The target was a MoaD family protein from Syntrophomonadaceae, with this sequence: MKVLFFATLRKVTGCTETEVHGPADLEGVLRELGARYGSAFKEKVFPDGQLSRDVMVMINGHAVEHLGGSKAVVNEDDTIAIFPRLAGG

The starting binder was a nanobody, numbered here straight along its chain: QVQLQESGGGLVQAGGSLRLSCAASGSLLGLIFMGWYRQAPGKEREFVAAIFSGGETYYADSVKGRFTISRDNAKNTVYLQMNSLKPEDTAVYYCAVFLYRRGPYEYWGQGTQVTVSS

The two are predicted to dock like this:
């Protein structure tokens, strides 16, 4: 699945997009991204193993709040977009 | 390339209303996000409201129930109706468009000032 980073999240990851393969839910995707990008990513996006209120996550244009949050089902062809609530300045 | 033009800002008394517009020139093929951030003096640019590619609308908690975002697909224009305005809504409001084609792109307008006096 494709993962897209926007605004200040690009500085946190150092990239505009990446790919994650294997996980069946958003939690699994976020855990892999946390392993890749380290504590700055975890603190911003996935603190204490929970999806942060400081970001917005969309799967194929739908807010994950309507799809089960961190338990939202993901498929290999999905596009996941992550946006910060604070975009810098 | 996409260019964004905001309009509709101005000075209004608390409790009043304003309607912001953001017109996009160019193709919005691959659209993910079209919406608004705002920046008050001395603060970071913060999310206000958006329409996502699936048609869903999303609002910051601070504006929910007072602001309404809508879109005119024929004009590639997004609107932000701002009701019950408060002095803490005073900011420069920026239109933002995020899209994906052969890669992700983000576009920002130059901003429009909204000032809410008490």
């Amino acid at each position: 699945m494709k993962v897209l980073f926007f605004a200040t999240l690009r500085k946190v990851t150092g990239c505009t997009e990446t790919e994650v393969h294997g996980p069946a839910d958003l939690e699994g995707v976020l855990r892999e991204l946390g392993a890749r990008y380290g504590s700055a990513f975890k603190e911003k996006v996935f603190p204490d193993g929970q999806l942060s209120r400081d970001v917005m996550v969309m799967i194929n244009g739908h807010a994950v709040e309507h799809l089960g949050g961190s338990k939202a089902v993901v498929n290999e062809d999905d596009t996941i977009a992550i946006f910060p609530r604070l975009a810098g300045g | 390339q996409v260019q964004l033009q905001e309009s509709g800002g101005g000075l209004v008394q608390a409790g009043g209303s304003l309607r912001l517009s953001c017109a996009a020139s160019g193709s919005l093929l691959g659209l993910i996000f079209m919406g608004w951030y705002r920046q008050a003096p001395g603060k970071e640019r913060e999310f206000v409201a958006a329409i996502f590619s699936g048609g869903e609308t999303y609002y910051a908690d601070s504006v929910k129930g007072r602001f309404t975002i809508s879109r005119d697909n024929a004009k590639n224009t997004v609107y932000l109706q701002m009701n019950s305005l408060k002095p803490e809504d005073t900011a420069v409001y920026y239109c933002a468009v995020f899209l994906y084609r052969r890669g992700p792109y983000e576009y920002w307008g130059q901003g429009t000032q909204v000032t809410v006096s008490s």

Every structure and outcome you will meet was computed by a predictive model, and none was measured.

## Design 1: E106N

Carrying E106N, the binder was predicted to attach to the target far less firmly. In the parent, this CDR3 glutamate hydrogen-bonded to the backbone of target A7 and lay against target R10. Asparagine only grazed the target's F6 and R10, and elsewhere binder E56 lost its hydrogen bond to target H62. Shorter and uncharged, asparagine probably lacked both the reach and the attraction to arginine.

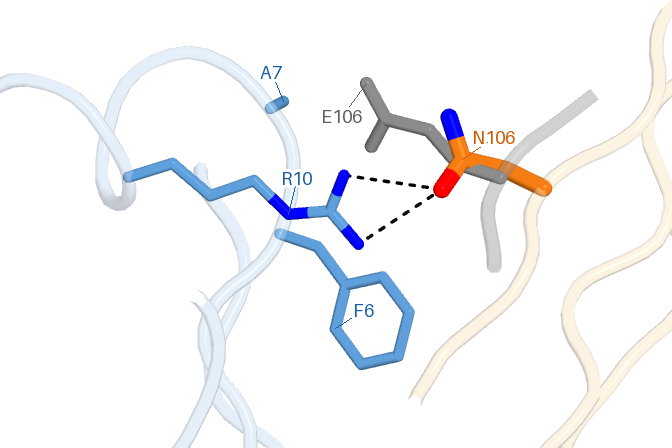
E106N beside target F6, A7 and R10, with the old side chain in gray, the new one in orange and target residues in blue. These views use one predicted model apiece and draw its polar contacts as dashes; only those that persist from model to model count as bonds in the text.

## Design 2: E56H+F98M+Y105E+E106M

In the predictions, E56H+F98M+Y105E+E106M appeared to impair binding severely. The parent had used E56 to engage target H62 and A63, F98 to meet target F6 and F83, and E106 to reach target A7 and R10. The variant could not be placed reliably on the target, so we cannot say which change mattered.

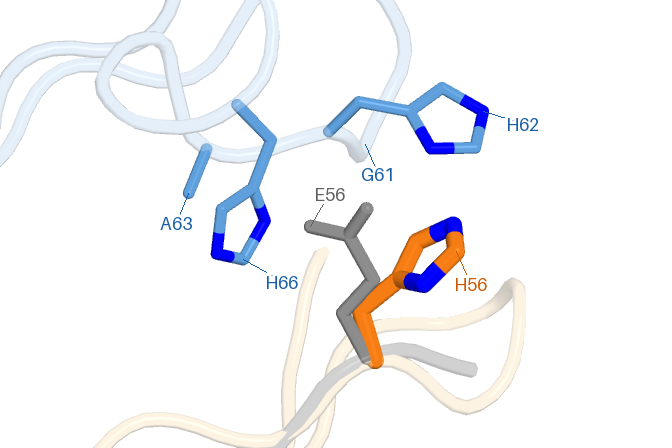
E56H, overlaid on the parent's pose, near target H62, A63 and H66.

## Design 3: S53G+G54M+F98Y+P104F

There was reason to expect much weaker binding from S53G+G54M+F98Y+P104F. Binder S53 and G54 had only skimmed the target, but F98 and P104 both rested on target F6. An added hydroxyl and a bulky ring may have crowded that surface, though with no trustworthy pose this remained a guess.

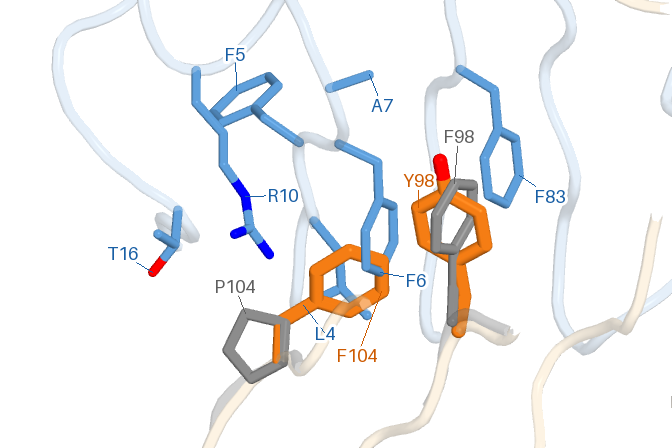
P104F and F98Y, overlaid on the parent's pose, around target F6, T16 and F83.

## Design 4: E56T

With E56T, the binder was predicted to hold on about as firmly as the parent, which was kept. The CDR2 glutamate had hydrogen-bonded to target H62 and the backbone of A63, whereas threonine merely brushed target G61, H62 and H66. Perhaps those bonds were worth little once the cost of pinning down a long, flexible side chain was paid.

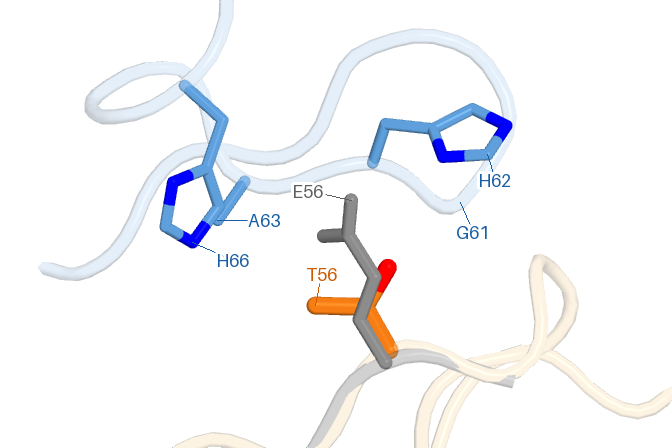
E56T beside target G61, H62, A63 and H66.

## Design 5: F52M+Y58V+G103W+Y105P

As modelled, F52M+Y58V+G103W+Y105P appeared to damage binding badly. Binder F52 had leaned on target M58, while Y58 had lain against target M56 and hydrogen-bonded to E65 and R85. No dependable arrangement emerged. Losing those rings could have been responsible, but so could reshaping CDR3 by removing a glycine and adding a proline.

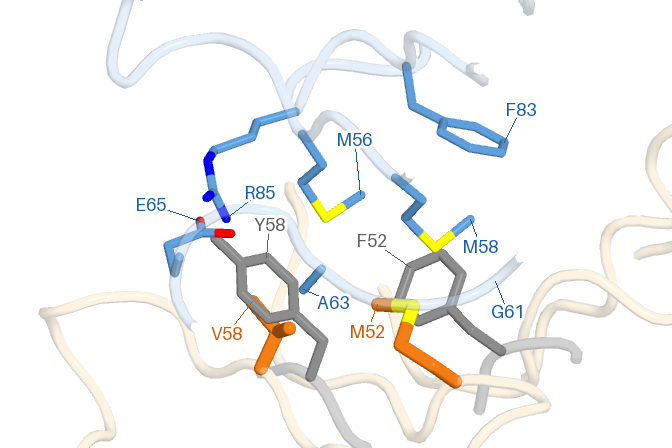
Y58V and F52M with target M56, M58, E65 and R85.

## Design 6: L29F+F33L+Y100R+Y105S

We could expect L29F+F33L+Y100R+Y105S to make binding far weaker. In the parent, F33 touched target F83, and Y100 engaged target K2, L4 and E17; L29 and Y105 made little or no contact. Arginine might have been unwelcome beside the target's lysine, but the pose was uncertain and no change was isolated.

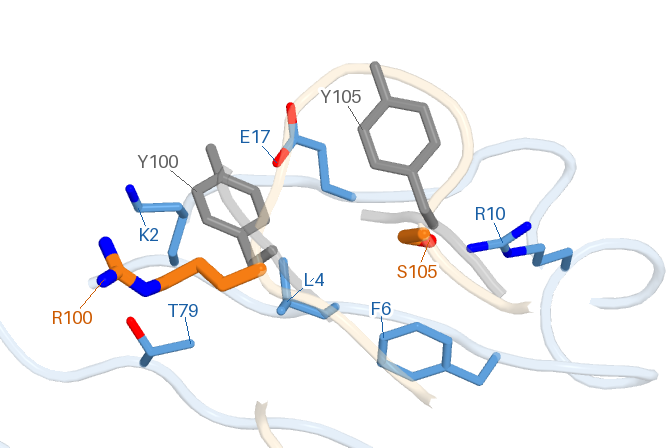
Y100R and Y105S, superimposed on the parent's pose, near target K2, L4, R10 and E17.

## Design 7: E106Q

Carrying E106Q, the binder was expected to attach less firmly. Notice that glutamine kept the hydrogen bond to the backbone of target A7 and still lay against target R10. With shape preserved and charge removed, the likely loss was attraction to that arginine. This also fit the larger drop with asparagine, which gave up length as well.

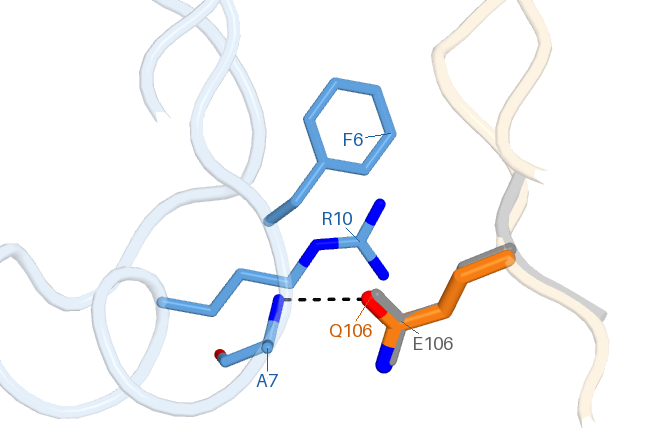
E106Q next to target F6, A7 and R10.

## Design 8: Y100W

Y100W appeared to impair predicted binding greatly. The binder's tyrosine had rested on target K2 and L4 while hydrogen-bonding to K2 and E17. With tryptophan, the model found no convincing placement. Being aromatic was apparently not enough, and the larger ring may have fitted this spot poorly.

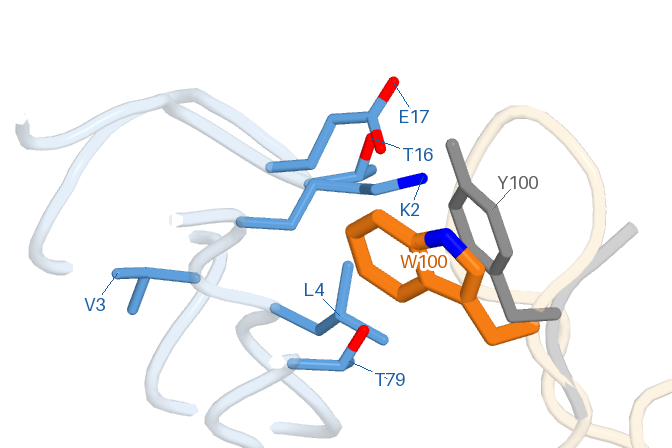
Y100W, overlaid on the parent's pose, beside target K2, L4 and E17.

## Design 9: Y100F+G103M+P104W+Y105T

There were grounds to expect far weaker binding with Y100F+G103M+P104W+Y105T. These changes stripped the hydroxyl from binder Y100 and put a large ring where P104 had nestled against target F6, T16 and E17. Either could have upset CDR3, but the new contacts were too uncertain to tell us.

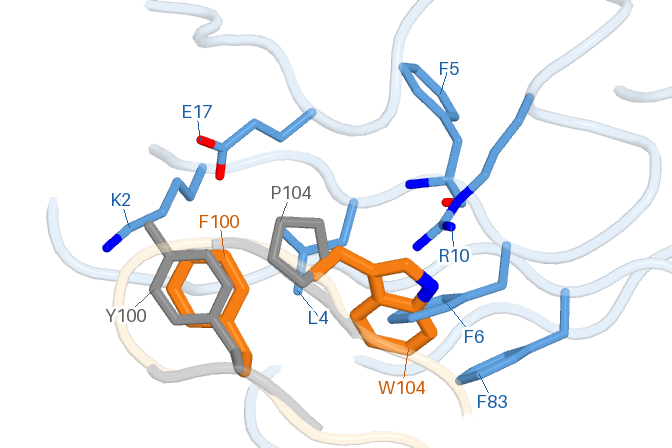
P104W and Y100F, superimposed on the parent's pose, with target K2, L4, F6 and E17.

## Design 10: E56D

With E56D, the binder was predicted to attach more firmly, and this design became the parent. Aspartate kept the contact with target H62 and the hydrogen bond to the backbone of A63, although the hydrogen bond to H62 disappeared. Those contacts alone did not explain the gain. Possibly the shorter side chain held the same charge in place with less flexibility to lose.

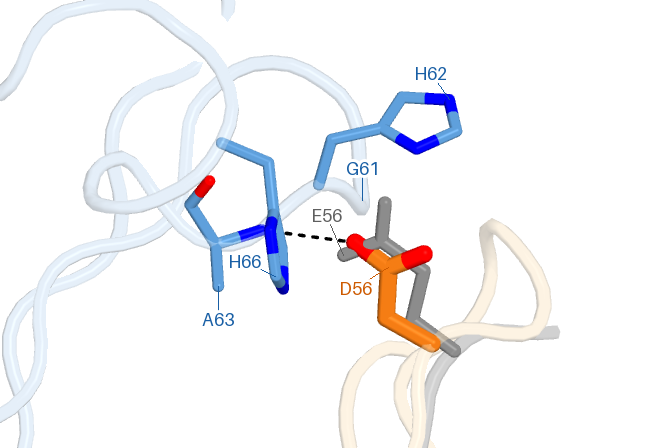
E56D beside target H62, A63 and H66.

## Design 11: F52Y+G54Y+F98L+E106I

In the model, F52Y+G54Y+F98L+E106I appeared to weaken binding sharply. The parent's F52 lay on target M58 and A63, and its G54 made a backbone hydrogen bond with target G61. The variant added bulk there, while removing the ring that met target F6 and F83 and the salt bridge to target R10. Without a credible pose, the blame could not be divided.

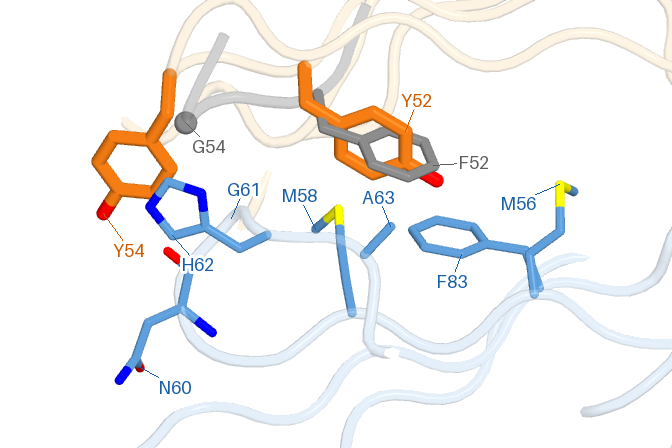
F52Y and G54Y, overlaid on the parent's pose, near target M58, G61 and A63.

## Design 12: F52R

There was reason to expect that F52R made binding much weaker. Phenylalanine had covered the nonpolar side chains of target M58 and A63, and with arginine the binder had no well-defined position. Burying a charge without a partner is costly, so this patch probably called for a hydrophobic residue.

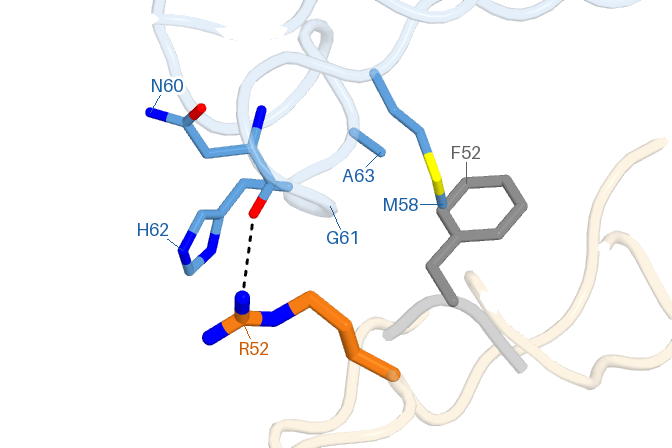
F52R with target M58, G61 and A63.

## Design 13: Y100M

Carrying Y100M, the binder was predicted to hold the target far less firmly. Methionine still lay against target K2 and L4, but the hydrogen bonds to K2 and E17 were gone. Taken with the tryptophan result, this suggested that hydrophobic contact alone was insufficient, and that tyrosine's shape, its hydroxyl or both mattered.

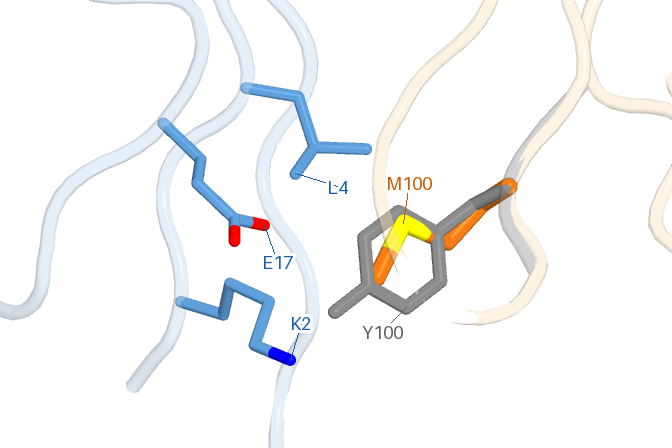
Y100M beside target K2, L4 and E17.

## Design 14: P104I

P104I appeared to impair modelled binding. Isoleucine retained proline's contacts with target F6 and T16 and traded E17 for L4. Elsewhere, binder E106 gained contact with target F6, while binder Q39 lost touch with target G89. The contacts gave no clear cause, though a branched side chain may have shifted how the loop sat.

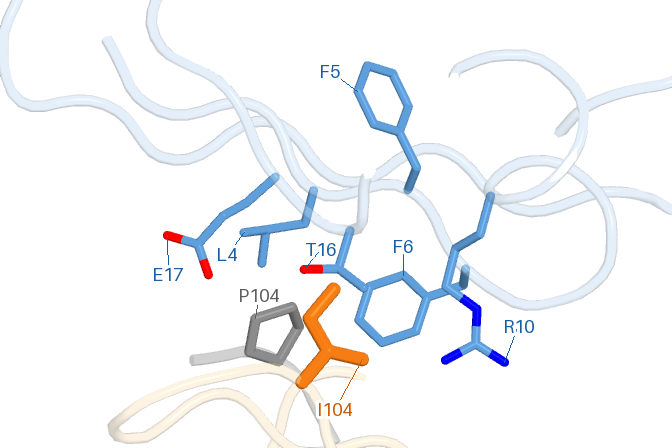
P104I among target L4, F6, T16 and E17.

## Design 15: Y58N

We could expect stronger binding from Y58N, and it was carried forward alongside E56D. Tyrosine had pressed against target M56 and E65 and hydrogen-bonded to E65 and R85. Asparagine kept only the bond to R85, so less contact accompanied a better result. Perhaps a compact polar group served that arginine while fitting more easily.

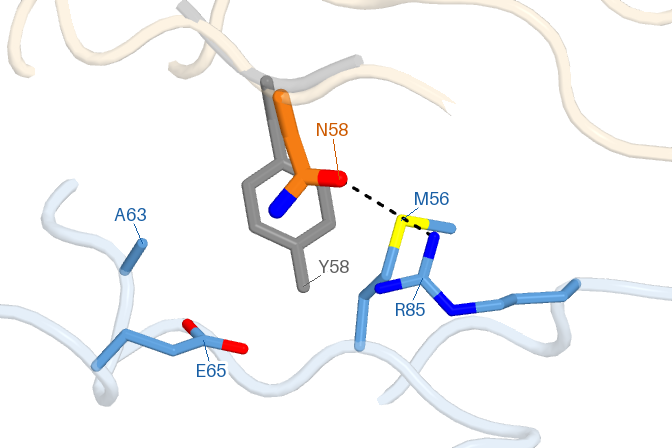
Y58N with target M56, E65 and R85.

## Design 16: F33A+Y59W+G103H+P104A

With F33A+Y59W+G103H+P104A, the binder was predicted to attach more firmly, and all four changes passed into the parent. Binder A33 still touched target F83, W59 gained a backbone hydrogen bond to target R85, and H103, like the glycine, hardly met target E17. Binder A104 now rested on target L4 and F6, kept its backbone hydrogen bond to R10 and added one to E17.

Unlike proline, alanine has a backbone NH to donate, which may have helped. But binder Y100 lost its own bond to target E17, binder I32 moved from target F6 to L4, and binder E44 and N58 gained contacts with target G88 and M56, respectively. No single change could claim the credit.

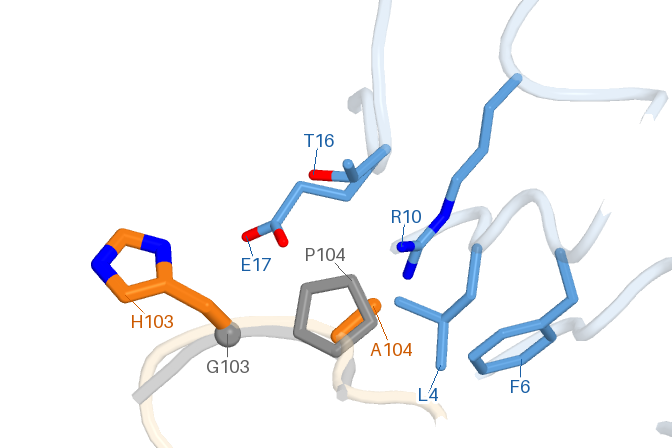
P104A and G103H near target L4, F6, R10 and E17.

## Design 17: N58D

In the predictions, N58D appeared to reduce binding. Asparagine had touched target M56 and hydrogen-bonded to R85. Aspartate formed a salt bridge with that arginine but brought its negative charge close to target E65, and binder E44 lost its bond to target G88. Repulsion plausibly outweighed the new pairing, so look at all the neighbours before you add a charge.

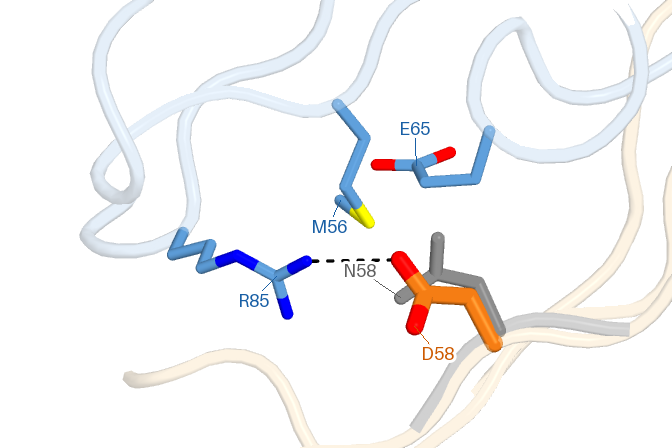
N58D beside target M56, E65 and R85.

## Design 18: D56K

There was reason to expect far weaker binding with D56K. In this parent, aspartate hydrogen-bonded to target H62 and the backbone of A63, and touched H66. Lysine made no lasting contact, and binder I32, E44 and F52 lost interactions too. Since neutral threonine had been tolerated earlier, the long, positive side chain probably did harm beyond simply removing bonds.

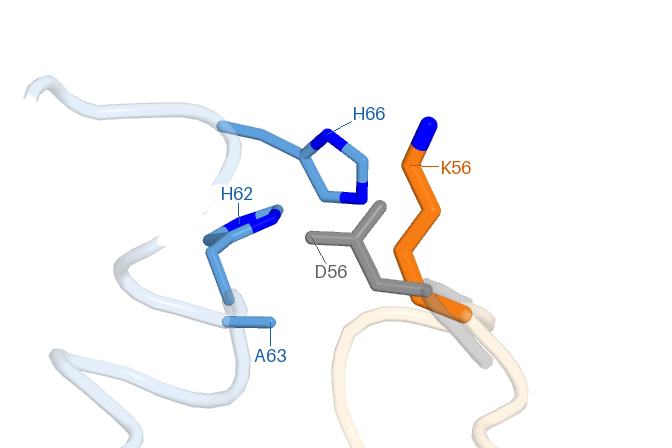
D56K near target H62, A63 and H66.

## Design 19: S53R

Carrying S53R, the binder was predicted to attach less firmly. Serine had only skirted target M58 and G61, and arginine did no more at target N60 and G61. These faint contacts left the decline unexplained.

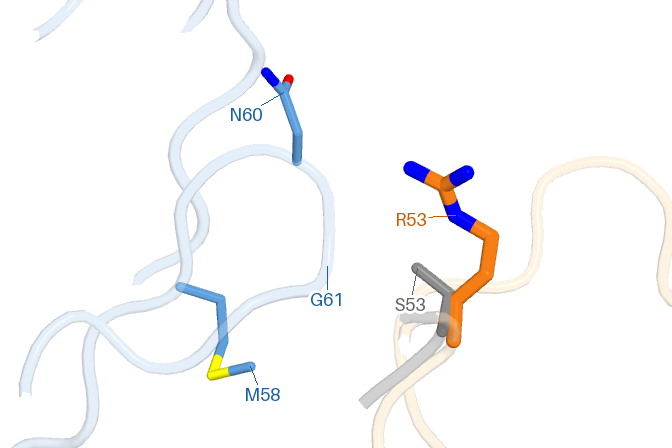
S53R beside target M58, N60 and G61.

## What the predictions favored

The best overall was design 16, carrying F33A+E56D+Y58N+Y59W+G103H+P104A. It was predicted to bind far better than the starting nanobody, with a confidently modelled interface. Here is its sequence: QVQLQESGGGLVQAGGSLRLSCAASGSLLGLIAMGWYRQAPGKEREFVAAIFSGGDTNWADSVKGRFTISRDNAKNTVYLQMNSLKPEDTAVYYCAVFLYRRHAYEYWGQGTQVTVSS

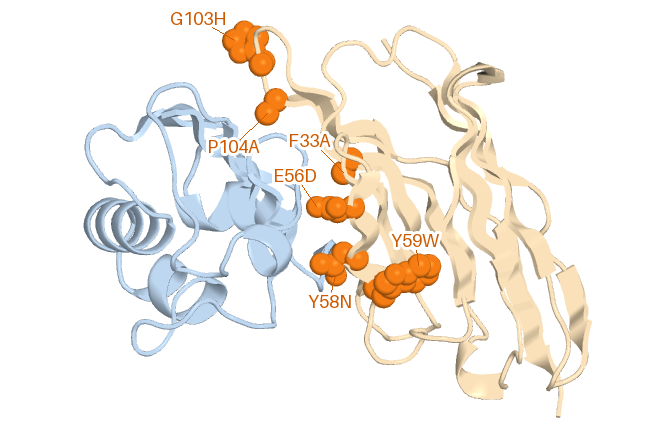
The whole final complex, with the target in pale blue, the binder in pale orange and the changed side chains as orange spheres.

So what did this target want? The predictions favored nonpolar cover for its L4, F6, M58 and F83, supplied by binder I32, A33, F52, F98, Y100 and A104. Single changes supported phenylalanine at 52 and tyrosine at 100, while F98 was never changed alone. Binder framework residues Y37, Q39, E44, R45 and F47 held the target's tail, P84 to G89, largely through its backbone, and were never varied.

Around that core, the predictions favored a binder with glutamate at 106 facing target R10, a short acid at 56 beside target H62 and A63, a small neutral amide at 58 for target R85, and a compact residue at 104. They argued against positive side chains at binder positions 52, 53 and 56, a negative one at 58, extra bulk at 104, and giving up either the tyrosine at 100 or the charge at 106.